Designing an antibody Fv against the molybdopterin synthase sulfur carrier subunit

The target was the molybdopterin synthase sulfur carrier subunit, with the sequence: MVTVRYFAGARDAAGTETESVDATTAGELHAALVARHPALADVLPRCSLLVGGIRASTDATPIGTDETVDVLPPFAGG

The starting Fv, numbered sequentially along each chain, was: VH: QVQLQESGPGLVKPSQTLSLTCSFSGFSLSNPDMAVGWIRQPSGKGLEWLAHIDGDDDKYYNPSLKSRLTISKDTSKNQVSLKITSVTAADTAVYFCARIEILQRRIGDWGQGTLVTVSS VL: DIQMTQSTSSLSASVGDRVTITCRASQDVEDFLSWYQQKPGKAVKLLIYYASDLQSGVPSRFSGSGSGTDYTLTISSLQQEDFATYFCLQLNSNKLTFGQGTKLEIK

All structures and binding effects described here were computed, and none was measured.

The first trial, light-chain F32V in CDR-L1, was expected to reduce affinity greatly relative to the starting design, the initial template. The phenylalanine had rested against target F7 and L72, whereas the valine variant could not be placed reliably on the target. Valine is also hydrophobic but much shorter, so this patch probably needed the ring's reach and broad surface.

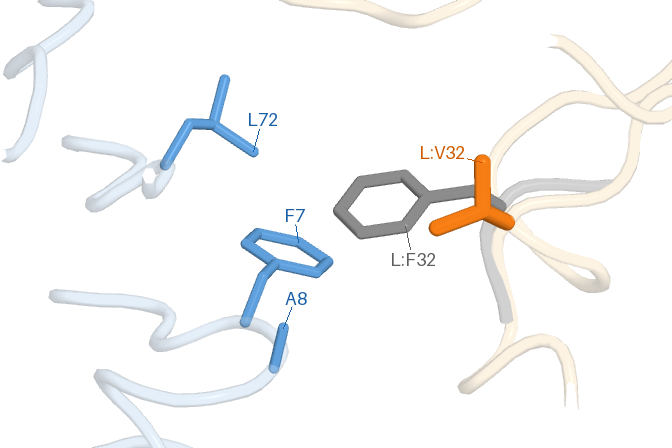
Light-chain F32V, overlaid on the template's pose, is shown with target F7, A8 and L72 (in close-ups, the old side chain is gray, the new one orange and the target blue). Throughout, dashed lines are the polar contacts of just the one model drawn; the discussion ignores those that don't recur across predictions.

Heavy-chain L103S, in CDR-H3, gave what was expected to be a weaker binder. Leucine had spanned target S48, L50 and R55, but serine reached only L50, and heavy-chain Q104 lost its hydrogen bond to the backbone of target G53. A small polar side chain probably covered too little of this surface.

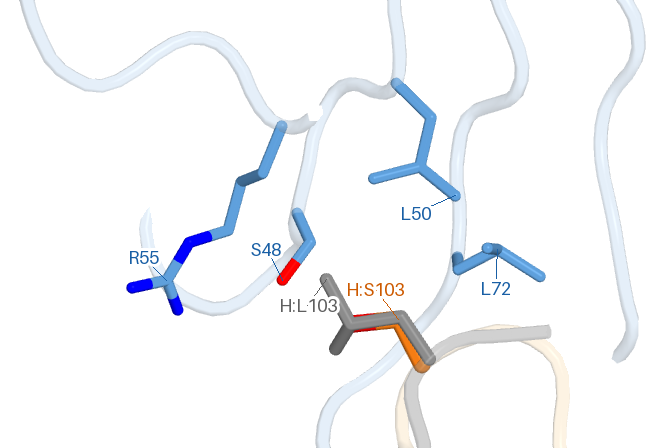
Heavy-chain L103S is shown with target S48, L50, R55 and L72.

The next trial combined heavy-chain L103K and R105E with light-chain Y50I, and a large reduction in affinity was expected. No dependable model of the complex emerged. In the template, heavy-chain R105 in CDR-H3 hydrogen-bonded to the backbone of target P73 and lay against F75, while light-chain Y50 in CDR-L2 met target F7. Glutamate cannot donate that bond, and the new lysine might have been repelled by target R55, but the mutations' effects could not be separated.

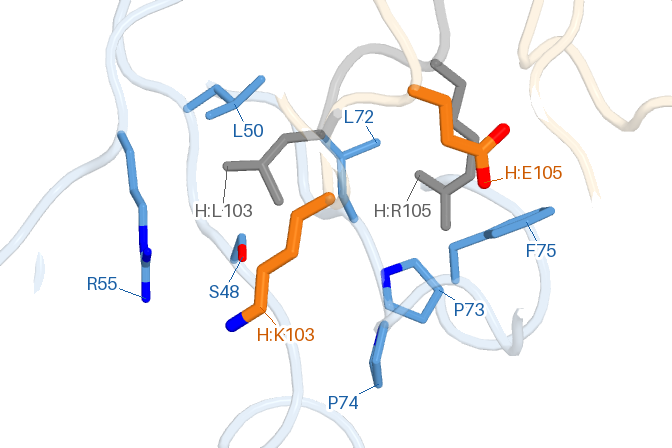
Heavy-chain L103K and R105E are shown with target S48, L50, R55, L72 and P73 to F75.

With light-chain D31I, in CDR-L1, affinity was expected to stay about the same. Aspartate's salt bridge to target R11 gave way to a hydrophobic contact between isoleucine and target F7. The two interactions may have been of similar value, and the template kept its aspartate.

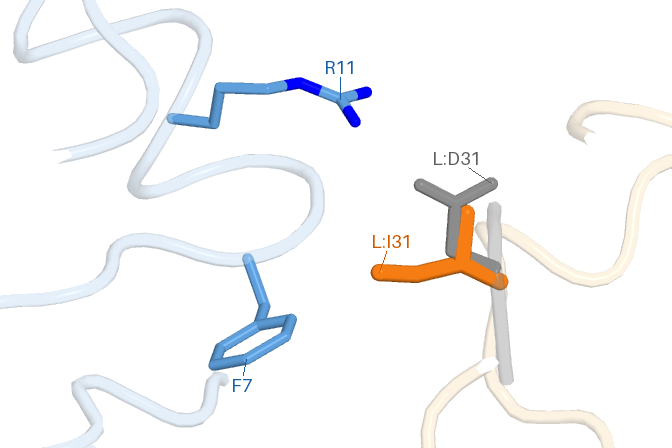
Light-chain D31I is shown with target F7 and R11.

Heavy-chain R105E, joined by light-chain E30F and Y50F, was expected to make a much weaker binder. The template's light-chain E30, in CDR-L1, had touched target A8, but the variant's position was too uncertain to reveal new contacts. The charge reversal at heavy-chain 105 was a suspect because it also appeared in the earlier triple mutant, although neither trial isolated it.

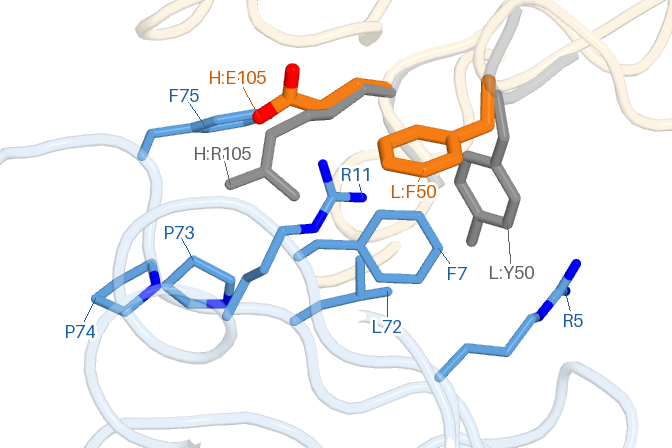
Heavy-chain R105E and light-chain Y50F, overlaid on the template's pose, are shown with target R5, F7, R11, L72 and P73 to F75.

Light-chain Y50L was expected to enhance affinity, and this variant became the template. Tyrosine had contacted only target F7. Leucine kept that contact, added target D70 and L72, and hydrogen-bonded through its backbone to target R5. Nearby, light-chain D31 reached target F7 and light-chain S52 hydrogen-bonded to target R5, though light-chain D53 came close to the like-charged target D70. The smaller, nonpolar side chain may have let the loop settle closer to the target's strands.

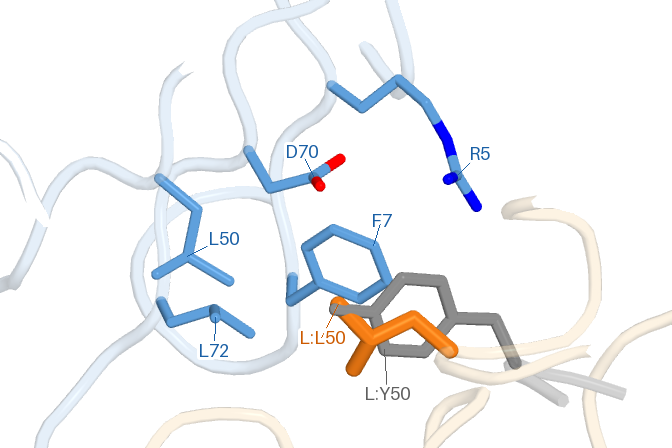
Light-chain Y50L is shown with target R5, F7, L50, D70 and L72.

Heavy-chain M34V and Y60F, together with light-chain N94P, produced what was expected to be a stronger binder, and all were carried forward. Heavy-chain 34, in CDR-H1, had no lasting target contact either way. Heavy-chain F60, in CDR-H2, newly grazed target G77 and G78, and light-chain 94, in CDR-L3, shifted from target F75 to A76. Meanwhile, heavy-chain Q104 lost its bond to target G53, and light-chain L50 lost its links to target R5 and D70. A better fit around the target's C-terminal tail may have outweighed these losses, but no single mutation could be credited.

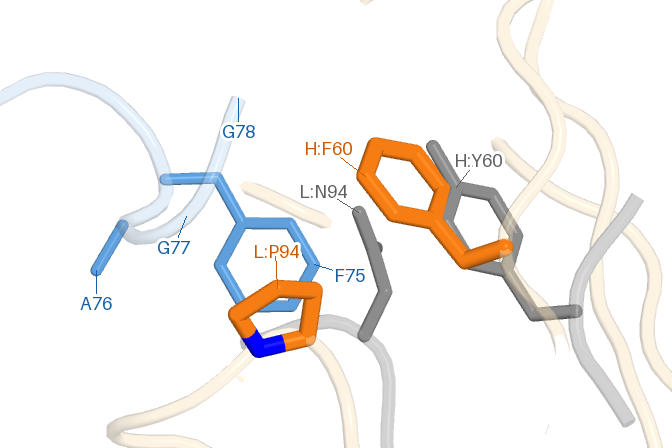
Light-chain N94P and heavy-chain Y60F are shown with target F75 to G78.

Light-chain K95P, in CDR-L3, was expected to enhance affinity further and entered the template. Neither lysine nor proline made steady contact with the target. However, heavy-chain H52 gained a hydrogen bond to the backbone of target G77, and heavy-chain I102 now met target G78. Proline restricts the backbone, so it may have acted indirectly by shaping the site that held the tail.

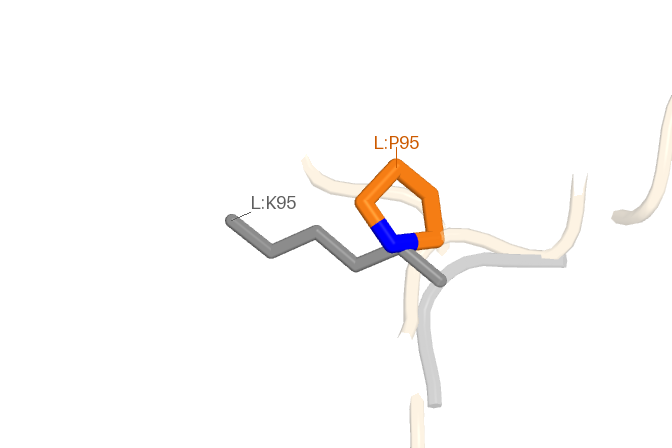
Light-chain K95P is shown, with no target residue near enough to draw.

For heavy-chain D54N and F60Y with light-chain L50P, the expectation was a far weaker binder. Heavy-chain 54, in CDR-H2, lost its faint contact with target G78, and heavy-chain 60 kept target G78 but lost G77. Light-chain P50 still met target F7, while light-chain F32 left target A8 and light-chain P94 moved from target A76 to F75. These modest shifts did not explain so large an effect, though proline might have distorted CDR-L2.

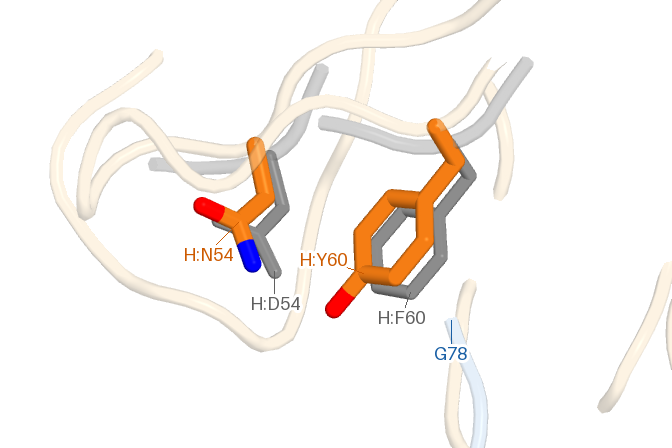
Heavy-chain F60Y and D54N are shown with target G78, with the old binder overlaid on the new pose.

Little change in affinity was expected from light-chain P94I. Proline had lain against target A76 and G77, and isoleucine retained only G77. The A76 contact therefore seemed dispensable, although proline stayed in the template.

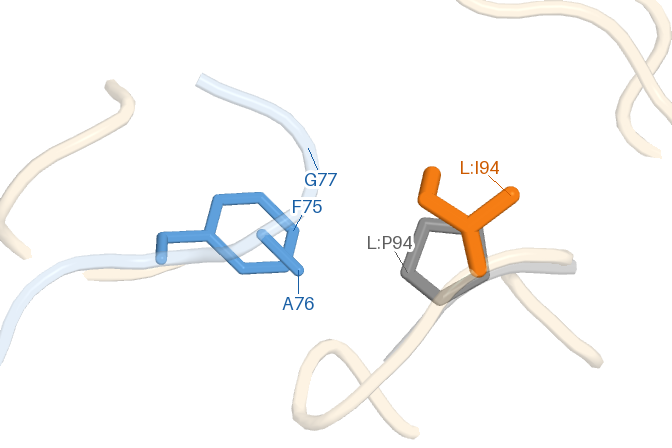
Light-chain P94I is shown with target F75, A76 and G77.

Heavy-chain L103V was expected to reduce affinity. Leucine had touched target L50 and R55, while valine, like serine earlier, reached only L50. Heavy-chain Q104 regained its bond to target G53 and light-chain L50 picked up target D70 and L72, yet these gains did not compensate. Hydrophobicity alone seemed insufficient here without the length to lie along target R55.

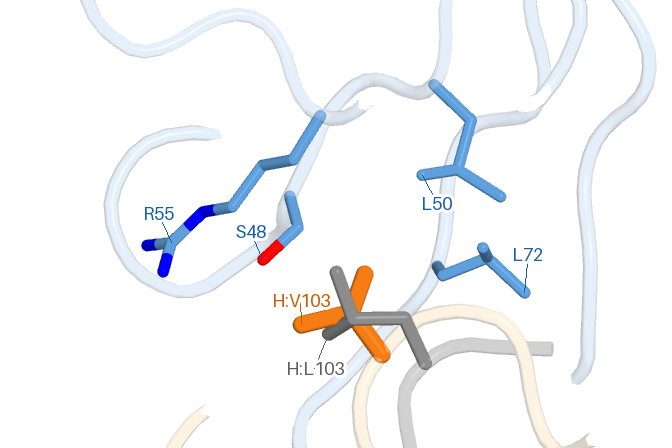
Heavy-chain L103V is shown with target S48, L50, R55 and L72.

Light-chain P94V was expected to bind about as well as the template and was not adopted. Valine only brushed target F75 and G77, in place of proline's fuller contact with A76 and G77. As with isoleucine, the result suggested a tolerant position.

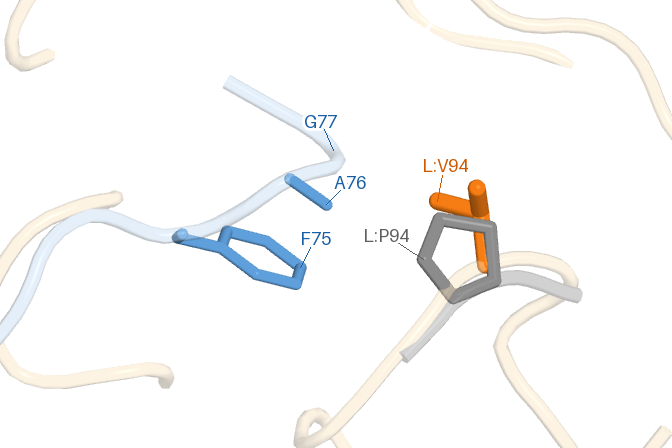
Light-chain P94V is shown with target F75, A76 and G77.

Reverting heavy-chain 60 alone, with F60Y, left the expected affinity essentially unchanged, so phenylalanine remained. Both rings lay against target G77 and G78, and the hydroxyl seemed to matter little. This pointed to heavy-chain D54N, light-chain L50P or a combined effect as the source of the earlier large loss involving F60Y.

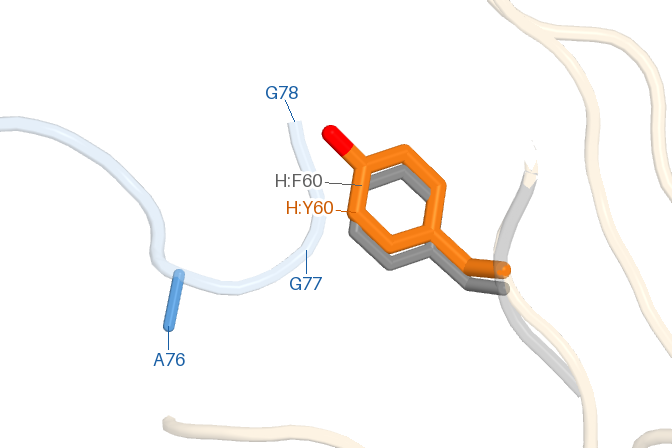
Heavy-chain F60Y is shown with target A76, G77 and G78.

Heavy-chain L103F and R105T, combined with light-chain L91I in CDR-L3, were expected to reduce affinity sharply. No reliable binding arrangement was found. In the template, heavy-chain L103 covered target L50 and R55, light-chain L91 only skimmed target F75, and heavy-chain R105 lay against F75 while hydrogen-bonding to the backbone of target P73 and P74. Threonine was probably too short to replace arginine, though the other mutations may have contributed.

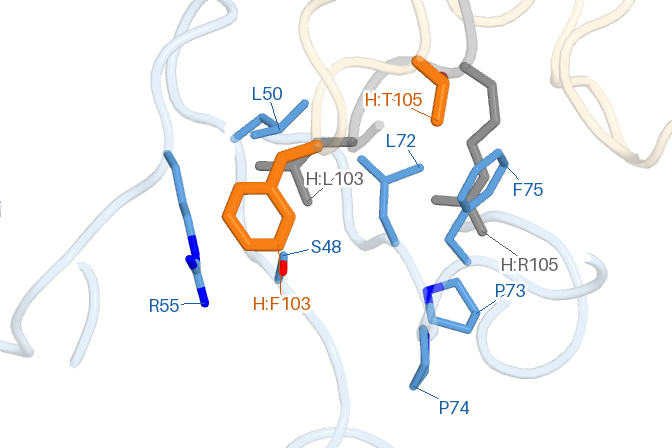
Heavy-chain L103F and R105T are shown with target S48, L50, R55, L72 and P73 to F75.

Pairing heavy-chain L103F with light-chain E30Y and D53R was expected to yield a weaker binder. The phenylalanine kept target R55 but traded target L50 for S48, and the tyrosine still met target A8. In CDR-L2, light-chain 53 exchanged its salt bridge with target R5 for one with D70, leaving its positive charge near R5. Light-chain D31 and L50 gained polar links to target R5, and heavy-chain Q104 to target G53, while light-chain F32 lost target A8. Charge repulsion or the ring's altered fit could each have been responsible.

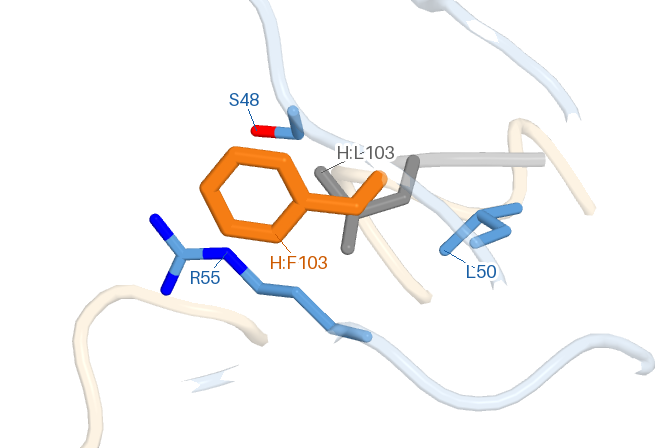
Heavy-chain L103F is shown with target S48, L50 and R55.

On its own, heavy-chain R105N was expected to make a far weaker binder, and the complex could not be modelled with confidence. Asparagine can donate hydrogen bonds, but it lacks arginine's charge and probably the reach to engage the backbone of target P73 and P74 while lying against F75. Losing this arginine could thus have sufficed to explain the results of every combination that replaced it.

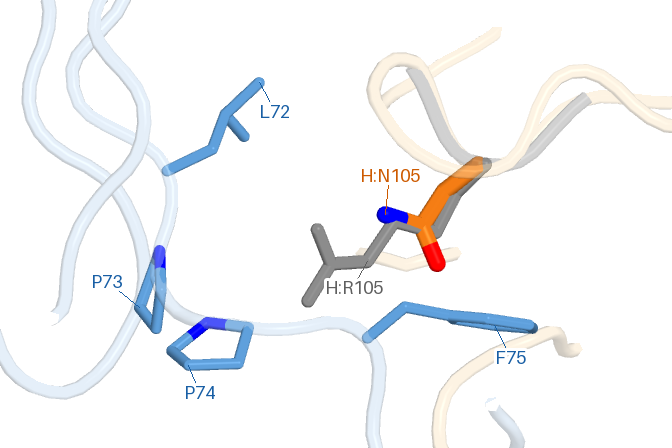
Heavy-chain R105N is shown with target L72, P73, P74 and F75.

The best design carried heavy-chain M34V and Y60F and light-chain Y50L, N94P and K95P. It had a confidently modelled interface and was expected to be a much stronger binder than the starting Fv.

Its sequence was: VH: QVQLQESGPGLVKPSQTLSLTCSFSGFSLSNPDVAVGWIRQPSGKGLEWLAHIDGDDDKFYNPSLKSRLTISKDTSKNQVSLKITSVTAADTAVYFCARIEILQRRIGDWGQGTLVTVSS VL: DIQMTQSTSSLSASVGDRVTITCRASQDVEDFLSWYQQKPGKAVKLLIYLASDLQSGVPSRFSGSGSGTDYTLTISSLQQEDFATYFCLQLNSPPLTFGQGTKLEIK

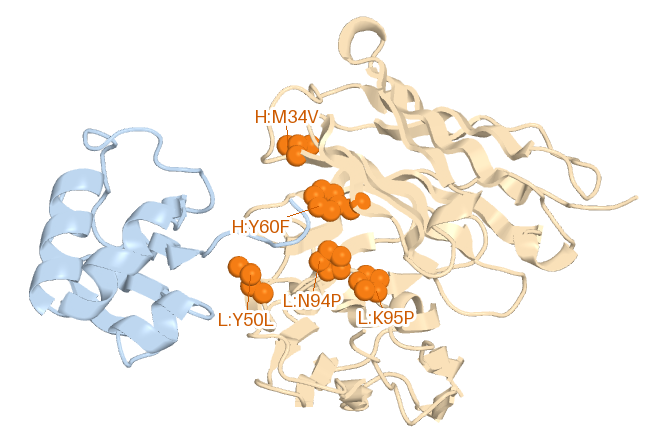
The final complex is shown with the target in pale blue, the binder in pale orange and the side chains that differ from the start as orange spheres.

The predictions favored a binder that held both the target's tail and the hydrophobic face of its strands. The clearest needs were arginine at heavy-chain 105, for target P73 to F75, and a large hydrophobic ring at light-chain 32, for target F7, A8 and L72. Leucine was preferred at heavy-chain 103, spanning target L50 and R55, and at light-chain 50, against target F7. Proline at light-chain 95 appeared to help heavy-chain H52 and I102 engage the terminal glycines.

Acidic residues at heavy-chain 33, light-chain 53 and light-chain 31 matched target R55, R5 and R11, respectively, although the first was never varied and the last could be exchanged for isoleucine. Heavy-chain 60 accepted either phenylalanine or tyrosine, and light-chain 94 accepted proline, isoleucine or valine. The predictions argued against replacing heavy-chain R105 or shortening light-chain F32 or heavy-chain L103. Less certainly, because these were tried only in combination, they disfavored proline at light-chain 50 and positive charges beside the target's arginines.